Nanobody Recognition of Holo-[acyl-carrier-protein] Synthase: Side-Chain Replacements at the Interface

The surface covered by the binder was mostly helical and combined two characters. One part was rich in arginine and therefore positively charged. Beside it lay a nonpolar area built from phenylalanine, alanine and tryptophan, bordered by a loop with small and polar residues. The target was the holo-[acyl-carrier-protein] synthase of Pseudomonadota, and the binder was a nanobody, a single antibody domain that makes contact largely through three loops, CDR1 to CDR3. Both the structures and the outcomes described here were computed; no affinity was measured.

Target sequence: MIIGLGSDICNIRRVEKAYERFGGRFLARCFGAEERRELDAIGGDKARFTASLAKRFAAKEAFVKALGTGFAHGISWAEIEVVHLPGGRPAFRVSGQAEAVLRKIIPASRLWLSLSDDYPLAQAVVIIESC

Starting nanobody sequence: QVQLAETGGGLVQPGGARTLSCAASESINNFQYSGWYRQAPGKPRELVAEILPNGVSFYGDSLKGRFTISRDNAANTVNLQMNNLAPEDTALYYCNALRIRGHNFNEYWGQGTQVTVSS

The predicted pose of the binder on its target:
């Protein structure tokens, strides 16, 4: 049963400007350790890096829309990680307060994530499914 | 417009303690992170401490162990407890916060509060 649906469209240029302004501090506060490792692995391909950053940003927004709570209750952005499974499929790794809020709403759930980008736009779609 | 107001500065003796408080004009839960920076005369502004909504905190390289950042949701403040103060801690201390909303990244700064450590 689908419990929640969320989507978000993010302008890659806005996220790029934020990264240029705030640098590594922004990454360390808003993106989890596994996300930062994946972003670092992109290397010097700026277009691919900023698109990935924007898609992850859109994914976090889409997740809290699907959850229906926003970032309330002390949820930090870094607790909602976008990671890639073998074969390259994106998935969520949710921890801390974000996980606690999710389990309070639906004790057992499956999360679905799809990402897309076509410069200057990045998109994420999230489905929360009951088990 | 978000406003940040610092209090708690002043003159303190070496080895002393002081608590700085930053009051925000909107809920501190709206900030993706908030914290304290300082600037000594002739030096660049540097991170002292930051705290996330979930309570995770970050400290400047040489400051961990003497300084503690905390959130007070009831008072709507971000607080910096400073212990064992030394003359090198003399600086203007600024409250800082980042709010991300609708993909707008808004950074806010307070006017600063002076801490002076002298014998």
């Amino acid at each position: 049963m689908i419990i929640g649906l969320g989507s978000d469209i993010c302008n890659i240029r806005r996220v790029e400007k934020a990264y240029e302004r705030f640098g590594g501090r922004f990454l360390a506060r808003c993106f989890g350790a596994e996300e930062r490792r994946e972003l670092d692995a992109i290397g010097g391909d700026k277009a691919r890096f900023t698109a990935s950053l924007a898609k992850r940003f859109a994914a976090k927004e889409a997740f809290v829309k699907a959850l229906g709570t926003g970032f309330a209750h002390g949820i930090s952005w870094a607790e909602i990680e976008v990671v890639h499974l073998p074969g390259g499929r994106p998935a969520f790794r949710v921890s801390g307060q974000a996980e606690a809020v999710l389990r309070k709403i639906i004790p057992a759930s499956r999360l679905w994530l799809s990402l897309s980008d076509d410069y200057p736009l990045a998109q994420a779609v999230v489905i929360i499914e009951s088990c | 417009q978000v406003q940040l107001a610092e209090t708690g500065g002043g003159l303190v003796q070496p080895g002393g303690a002081r608590t700085l408080s930053c009051a925000a004009s909107e809920s501190i839960n709206n900030f993706q992170y908030s914290g304290w920076y300082r600037q000594a005369p002739g030096k660049p502004r540097e991170l002292v401490a930051e705290i996330l909504p979930n309570g995770v905190s970050f400290y400047g390289d040489s400051l961990k162990g003497r300084f503690t950042i905390s959130r007070d949701n009831a008072a709507n403040t971000v607080n910096l407890q400073m212990n064992n103060l030394a003359p090198e801690d003399t600086a203007l201390y600024y409250c800082n916060a980042l709010r991300i909303r609708g993909h707008n990244f808004n950074e806010y700064w307070g006017q600063g509060t002076q801490v002076t450590v002298s014998s």

Residues were numbered sequentially along each chain. In the starting model, binder Glu50 paired with target Arg25 and Arg29, and binder Glu107 with target Arg21. Binder Phe105 and Ile100 covered the nonpolar area around target Phe57, while binder Asn54 bonded to Ser76 and Glu79 at the loop. Binder Tyr33, Leu52 and Phe58 all lay against target Arg29. This design was the first current lead.

1. The first candidate carried Q32L/L52D. In the lead, Gln32 in CDR1 lay against target Trp77, and Leu52 in CDR2 against target Arg29. The candidate was predicted to grip the target less firmly than the current lead, which stayed in place. Leu32 moved to target Arg29 and Cys30, and Asp52 formed a salt bridge with Arg29. However, Asn54 lost its hydrogen bonds to target Ser76, and Pro53 lost Gly74. These losses may have outweighed the added charge pair.

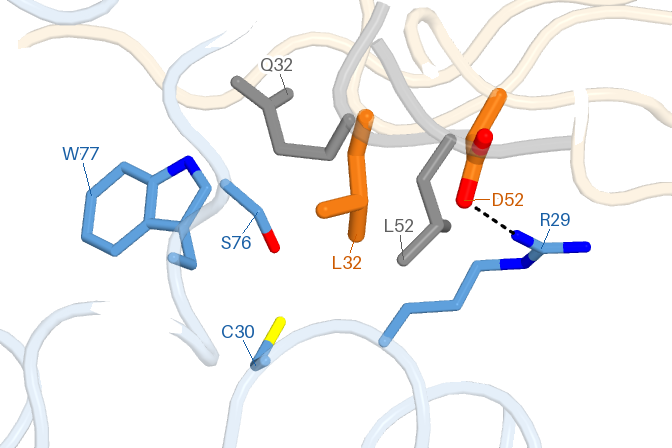
Close-up of Q32L and L52D, with the old side chains gray, the new ones orange and target Arg29, Cys30, Ser76 and Trp77 blue. These views use one predicted model apiece and draw its polar contacts as dashes; the text follows the consensus of the predictions, so the two can differ.

2. The second candidate carried L52I/I100M. Leu52 touched target Arg29, and Ile100 in CDR3 sat against target Phe57 and Trp77. By computation, the pair appeared to compromise binding severely, and the lead was unchanged. Neither new side chain could be placed reliably. All the residues involved are nonpolar, so simple chemistry did not explain so large a loss.

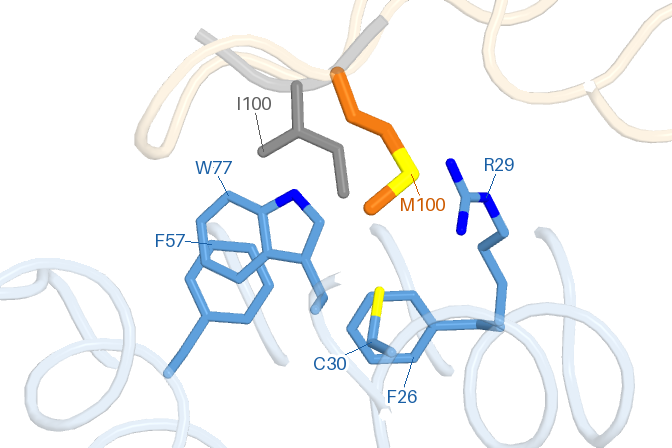
Close-up of I100M beside target Phe26, Arg29, Cys30, Phe57 and Trp77.

3. The third candidate carried N54H/F105I. Asn54 in CDR2 hydrogen-bonded to target Ser76 and Glu79, partly through its backbone, and Phe105 in CDR3 filled the space between target Ala18, Phe26 and Phe57. The modelled binder was likely far looser than the current lead, which was retained. The new contacts were too uncertain to interpret. Isoleucine is nonpolar but lacks an aromatic ring, which may have mattered beside the target's phenylalanines.

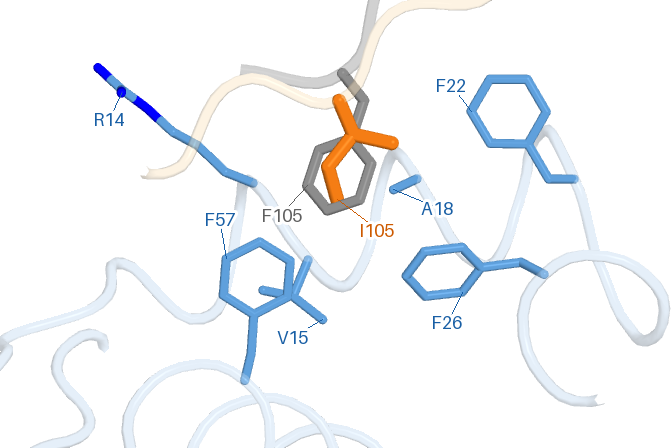
Close-up of F105I with target Arg14, Val15, Ala18, Phe22, Phe26 and Phe57.

4. The fourth candidate carried Y33N/P53F. Tyr33 in CDR1 lay against target Arg29, and Pro53 in CDR2 against target Gly74. In comparison to the current lead, the candidate showed a large predicted loss of affinity, and neither replacement was carried forward. No dependable arrangement emerged for Asn33 or Phe53. Asparagine is smaller than tyrosine and has no ring to lay against arginine, a possible part of the cause.

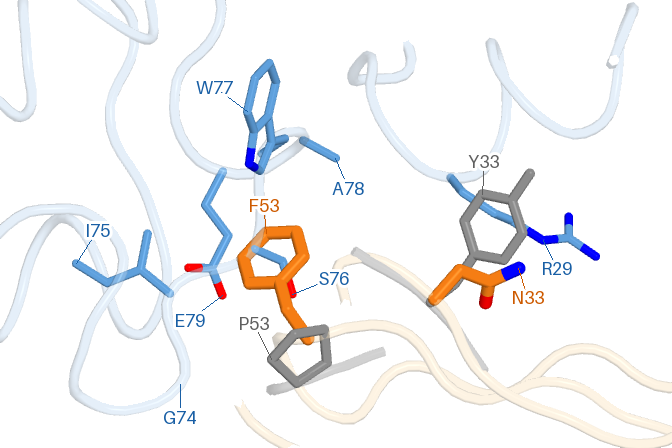
Close-up of Y33N and P53F, laid onto the earlier design's pose, with target Arg29, Gly74, Ile75, Ser76, Trp77, Ala78 and Glu79.

5. The fifth candidate carried L52A/N54D. Leu52 again covered target Arg29, while Asn54 held target Ser76 and Glu79. The candidate was predicted to grip the target far less firmly than the current lead, which stood. The model left both new side chains unresolved. Asp54 would have brought a negative charge near target Glu79, also negative, so repulsion was a plausible contributor.

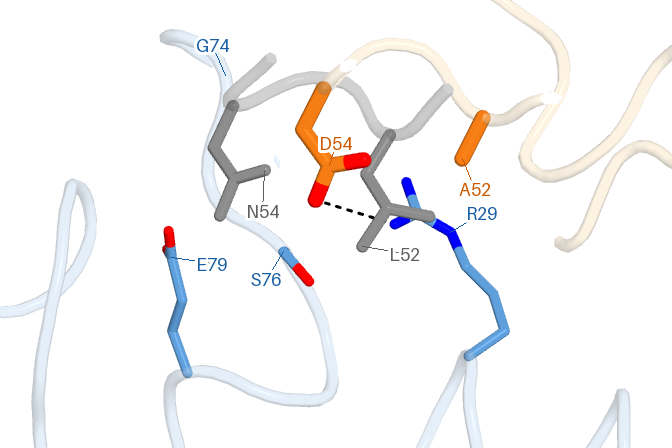
Close-up of L52A and N54D with target Arg29, Gly74, Ser76 and Glu79.

6. The sixth candidate carried Y33D/F58Y. Tyr33 and Phe58, the latter in CDR2, both lay against target Arg29. By computation, the pair appeared roughly neutral, and the lead was kept without either replacement. Asp33 formed salt bridges with target Arg25 and Arg29, and binder Asn96 gained a hydrogen bond to Arg25. In exchange, Glu50 lost its pairing with Arg25, Asn54 lost its bonds to Ser76, and Tyr58 had only slight contact with Arg29. The new charge pairs may have offset these losses.

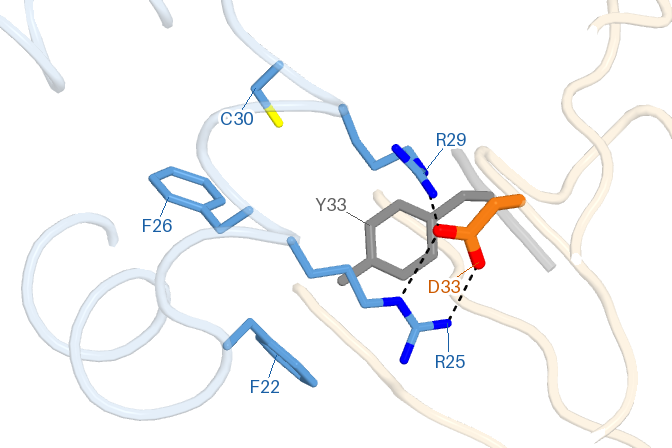
Close-up of Y33D with target Phe22, Arg25, Phe26, Arg29 and Cys30.

7. The seventh candidate carried Y33S/L52I. Both original residues rested on target Arg29. The modelled binder was likely far looser than the current lead, which remained unchanged. Ile52 still lay against Arg29, but Ser33 scarcely reached it, and Asn54 lost its hydrogen bonds to Ser76. Serine is small and uncharged, so it probably replaced little of what tyrosine had provided.

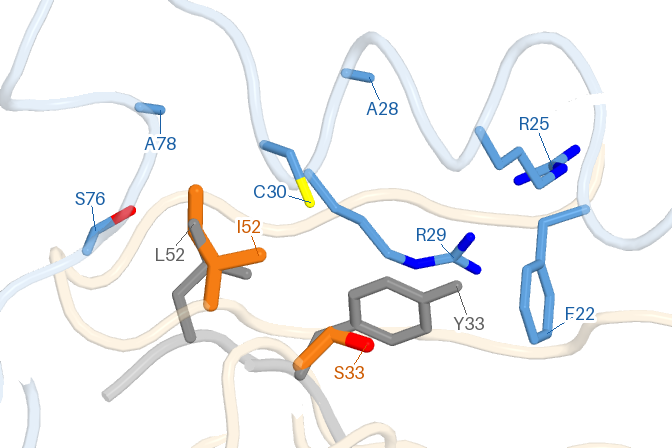
Close-up of Y33S and L52I with target Phe22, Arg25, Ala28, Arg29, Cys30, Ser76 and Ala78.

8. The eighth candidate carried N96P/L98P, both in CDR3. Asn96 had no consistent contact with the target, whereas Leu98 lay against target Phe22. In comparison to the current lead, the candidate showed a large predicted loss of affinity and was set aside. The position of the altered loop was not predicted with confidence. Proline restricts the backbone, so the two prolines may have disturbed the loop itself.

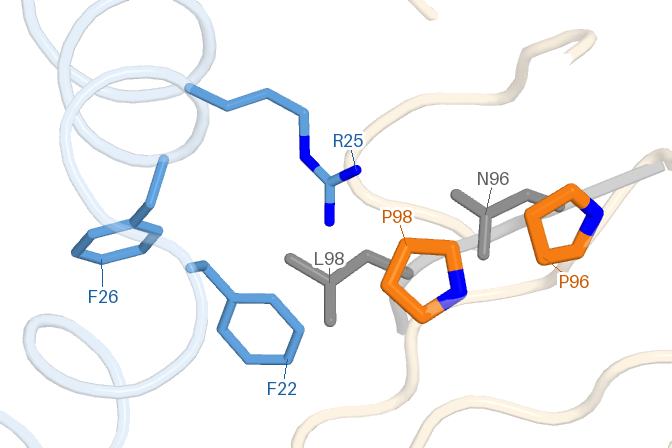
Close-up of N96P and L98P, laid onto the earlier design's pose, with target Phe22, Arg25 and Phe26.

9. The ninth candidate carried E50D/F58Y, both in CDR2. Glu50 formed salt bridges with target Arg25 and Arg29, and Phe58 lay against Arg29. The candidate was predicted to grip the target more firmly than the current lead, and it became the new lead with both replacements. Asp50 preserved both salt bridges and also lay against Arg29, where Tyr58 remained. The shorter acid thus kept the favorable charge, although contacts this similar did not fully explain the gain.

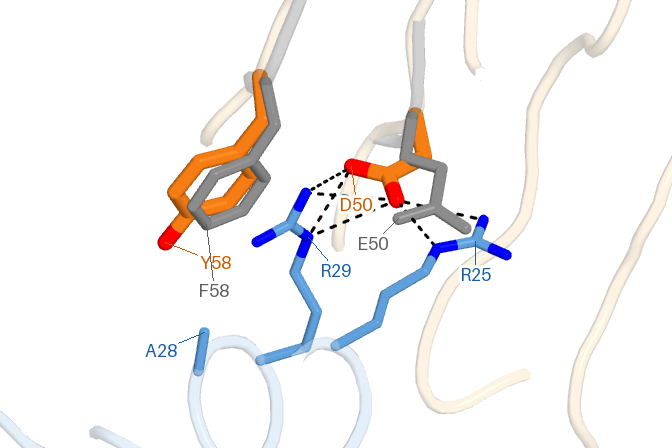
Close-up of E50D and F58Y with target Arg25, Ala28 and Arg29.

10. The tenth candidate added N54T/I100L to this lead. Asn54 now also shared a backbone-to-backbone hydrogen bond with target Gly74, besides its bonds to Ser76 and Glu79; Ile100 covered Phe57 and Trp77. By computation, the pair appeared to compromise binding severely, and the lead stayed as it was. The replacements had no well-defined positions. Threonine lacks the amide group of asparagine, which may have weakened the polar contacts at this loop.

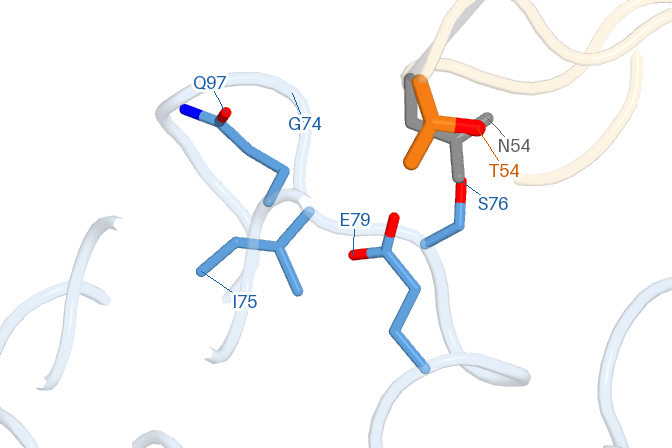
Close-up of N54T, laid onto the earlier design's pose, with target Gly74, Ile75, Ser76, Glu79 and Gln97.

11. The eleventh candidate carried L98W/F105Y. Leu98 lay against target Phe22, and Phe105 against target Arg14, Ala18, Phe26 and Phe57. The modelled binder was likely far looser than the current lead, which was not displaced. Nothing firm could be said about the new contacts. Tyrosine adds a polar hydroxyl in largely nonpolar surroundings, and that may have carried a cost.

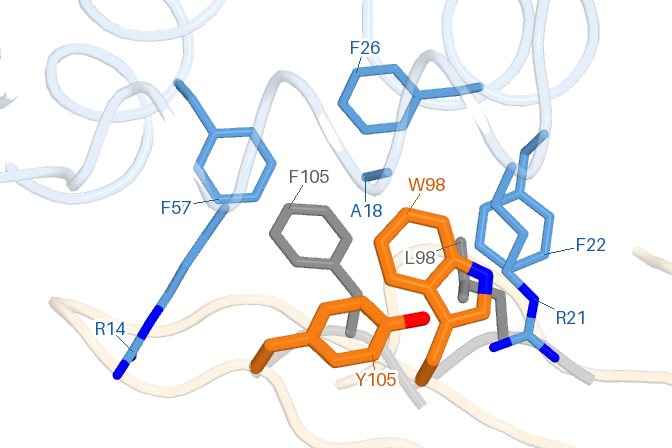
Close-up of L98W and F105Y with target Arg14, Ala18, Arg21, Phe22, Phe26 and Phe57.

12. The twelfth candidate carried N29Q/L98R. Asn29 in CDR1 came only marginally near target Gly74, while Leu98 covered target Phe22. In comparison to the current lead, the candidate showed a large predicted loss of affinity, and the lead persisted. The modelled interface was too unsure to show where either side chain went. Arginine's positive charge was a probable mismatch for nonpolar Phe22.

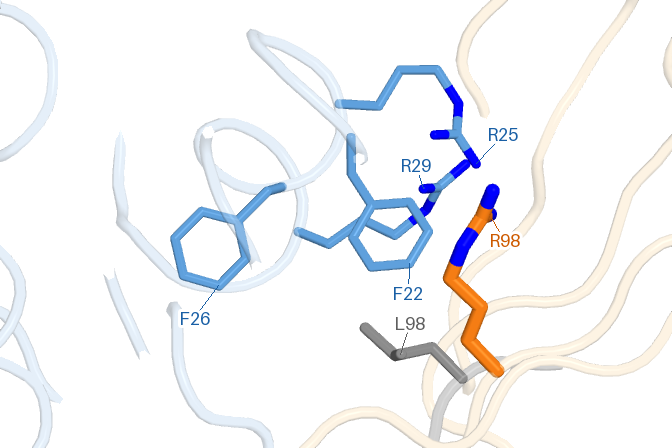
Close-up of L98R with target Phe22, Arg25, Phe26 and Arg29.

13. The thirteenth candidate carried P53A/L98M. Pro53 lay against target Gly74 and Leu98 against target Phe22. The candidate was predicted to grip the target about as firmly as the current lead, which was kept unaltered. Ala53 and Met98 retained these same contacts. Binder Gln32 gained a hydrogen bond to Trp77 but moved off Cys30. Both replacements were nonpolar, which fits the small overall effect.

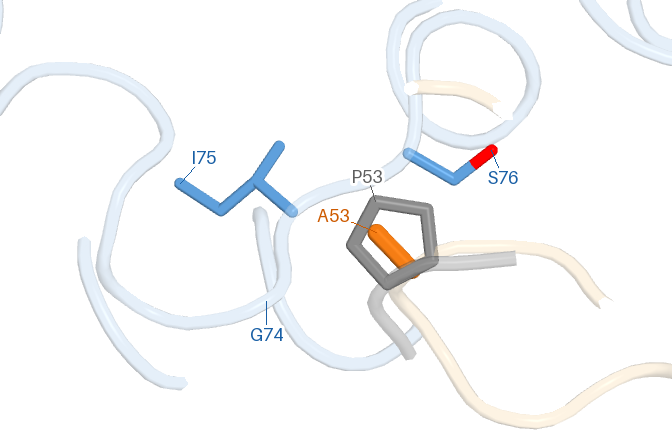
Close-up of P53A with target Gly74, Ile75 and Ser76.

14. The fourteenth candidate carried G102N/N104D, both in CDR3. Gly102 had no lasting contact with the target, and Asn104 only brushed target Arg14. By computation, the pair appeared to boost binding, and both replacements entered the new lead. Asp104 formed a salt bridge with Arg14, whereas Asn102 still made no stable contact. The opposite charges at position 104 and Arg14 offered a likely reason, though the two changes were not tested apart.

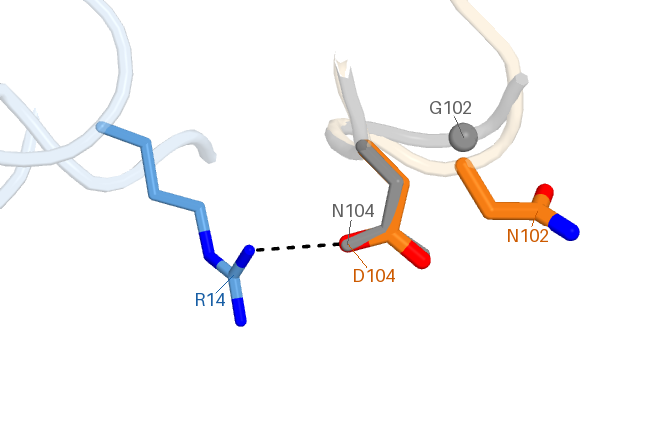
Close-up of G102N and N104D with target Arg14.

15. The fifteenth candidate carried Y33N/L98M. Tyr33 hydrogen-bonded to target Arg25 and lay against Arg25 and Arg29; Leu98 covered Phe22. The modelled binder was likely far looser than the current lead, which was left intact. Met98 kept its place on Phe22, and Gln32 gained a hydrogen bond to the backbone of Arg29. Asn33, however, had only faint contact with the two arginines, so the lost aromatic ring was the likelier source of the decline.

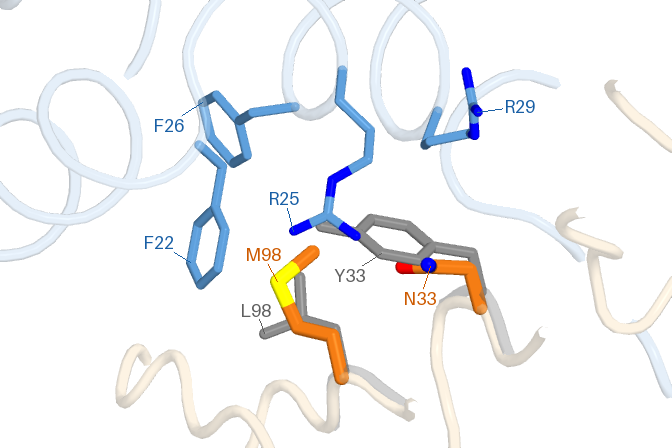
Close-up of Y33N and L98M with target Phe22, Arg25, Phe26 and Arg29.

16. The sixteenth candidate carried N29S/D50E, the second restoring the original glutamate. Asn29 lightly touched target Phe71 and Gly74, and Asp50 held Arg29 through a salt bridge and close packing. In comparison to the current lead, the candidate showed a large predicted loss of affinity, and Asp50 stayed in the lead. Glu50 kept its contacts with Arg29, but Ser29 had no steady contact and Asn54 lost its backbone hydrogen bond to Ser76. These shifts did not fully account for the size of the loss.

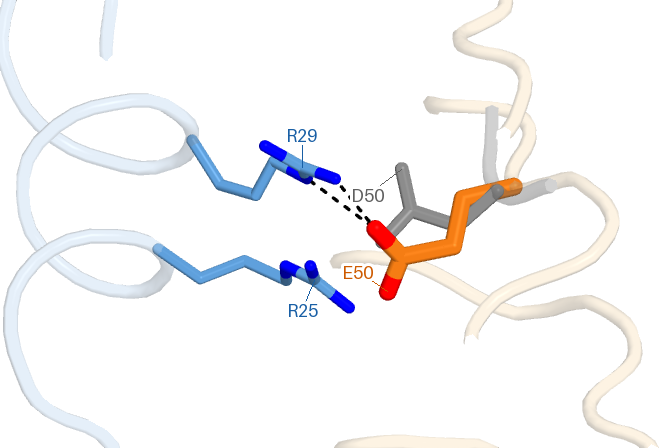
Close-up of D50E with target Arg25 and Arg29.

17. The seventeenth candidate carried N29T/Y33Q, both in CDR1. Asn29 made its light contact with target Phe71 and Gly74, and Tyr33 engaged Arg25 and Arg29. The candidate was predicted to grip the target far less firmly than the current lead, which was preserved. Thr29 grazed only Phe71, and Gln33 had little more than a trace of contact with Arg29. Glutamine is polar but neither aromatic nor charged, which may explain its poor replacement of tyrosine.

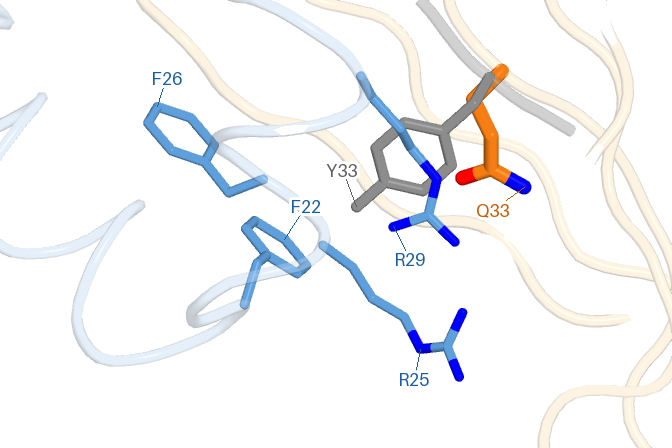
Close-up of Y33Q with target Phe22, Arg25, Phe26 and Arg29.

18. The eighteenth candidate carried Y33W/L52V. Tyr33 bonded to target Arg25 and covered Arg25 and Arg29, while Leu52 lay against Arg29 and Ser76. By computation, the pair appeared to boost binding, and both replacements were carried into the lead. Trp33 gave up the hydrogen bond but spread over Phe22, Arg25, Phe26 and Arg29; Val52 kept only Arg29. The larger aromatic surface of tryptophan probably helped, although Val52 was never examined alone.

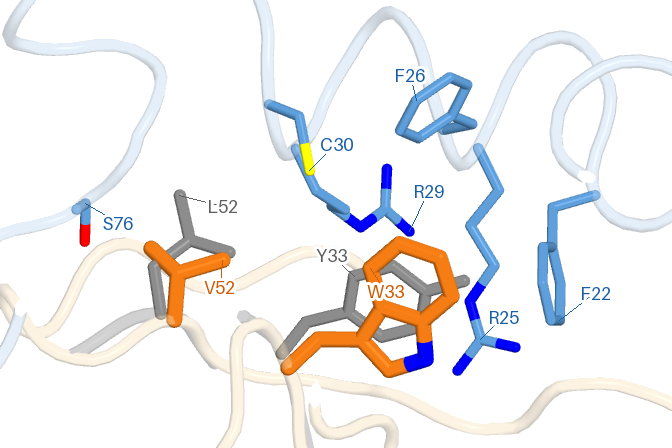
Close-up of Y33W and L52V with target Phe22, Arg25, Phe26, Arg29, Cys30 and Ser76.

The overall best design was therefore the eighteenth candidate, which combined E50D/F58Y, G102N/N104D and Y33W/L52V. It was predicted to bind far better than the starting nanobody.

Final nanobody sequence: QVQLAETGGGLVQPGGARTLSCAASESINNFQWSGWYRQAPGKPRELVADIVPNGVSYYGDSLKGRFTISRDNAANTVNLQMNNLAPEDTALYYCNALRIRNHDFNEYWGQGTQVTVSS

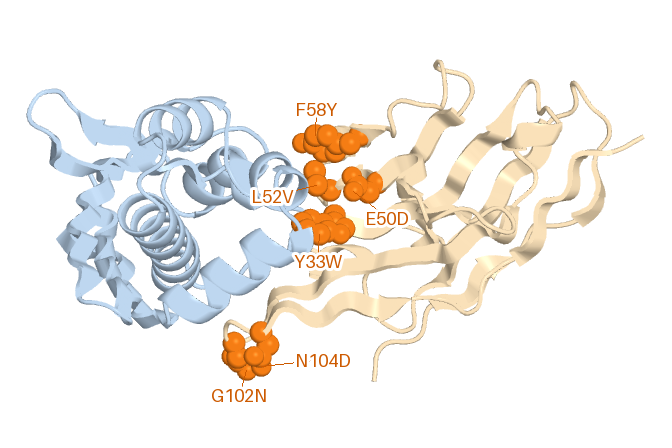
The whole final complex, with the target pale blue, the binder pale orange and the side chains that differ from the start shown as orange spheres.

What the Target Favored in a Binder

The predictions favored acidic side chains facing the target's arginines: Asp50 toward Arg25 and Arg29, Asp104 toward Arg14, and Glu107 toward Arg21. Charge alone was not enough, since L52D gained a salt bridge within a weaker candidate.

At binder position 33, they favored a broad aromatic residue, with tryptophan in the final design. Aspartate was tolerated alongside F58Y, but asparagine, serine and glutamine all appeared in much weaker candidates.

For the nonpolar area, the predictions favored keeping Phe105 and Ile100, and a leucine at position 98. Methionine at 98 was tolerated alongside P53A; proline, tryptophan and arginine there accompanied large losses. At the loop, Asn54 was best left alone, as histidine, aspartate and threonine all coincided with large losses. A small residue at position 53 suited Gly74, while phenylalanine there appeared only in a much weaker candidate.

Every candidate changed two positions at once, so these lessons remain provisional. That applies especially to position 52, where valine succeeded only beside Trp33, and to position 29, where each replacement came with another change at a contacting residue.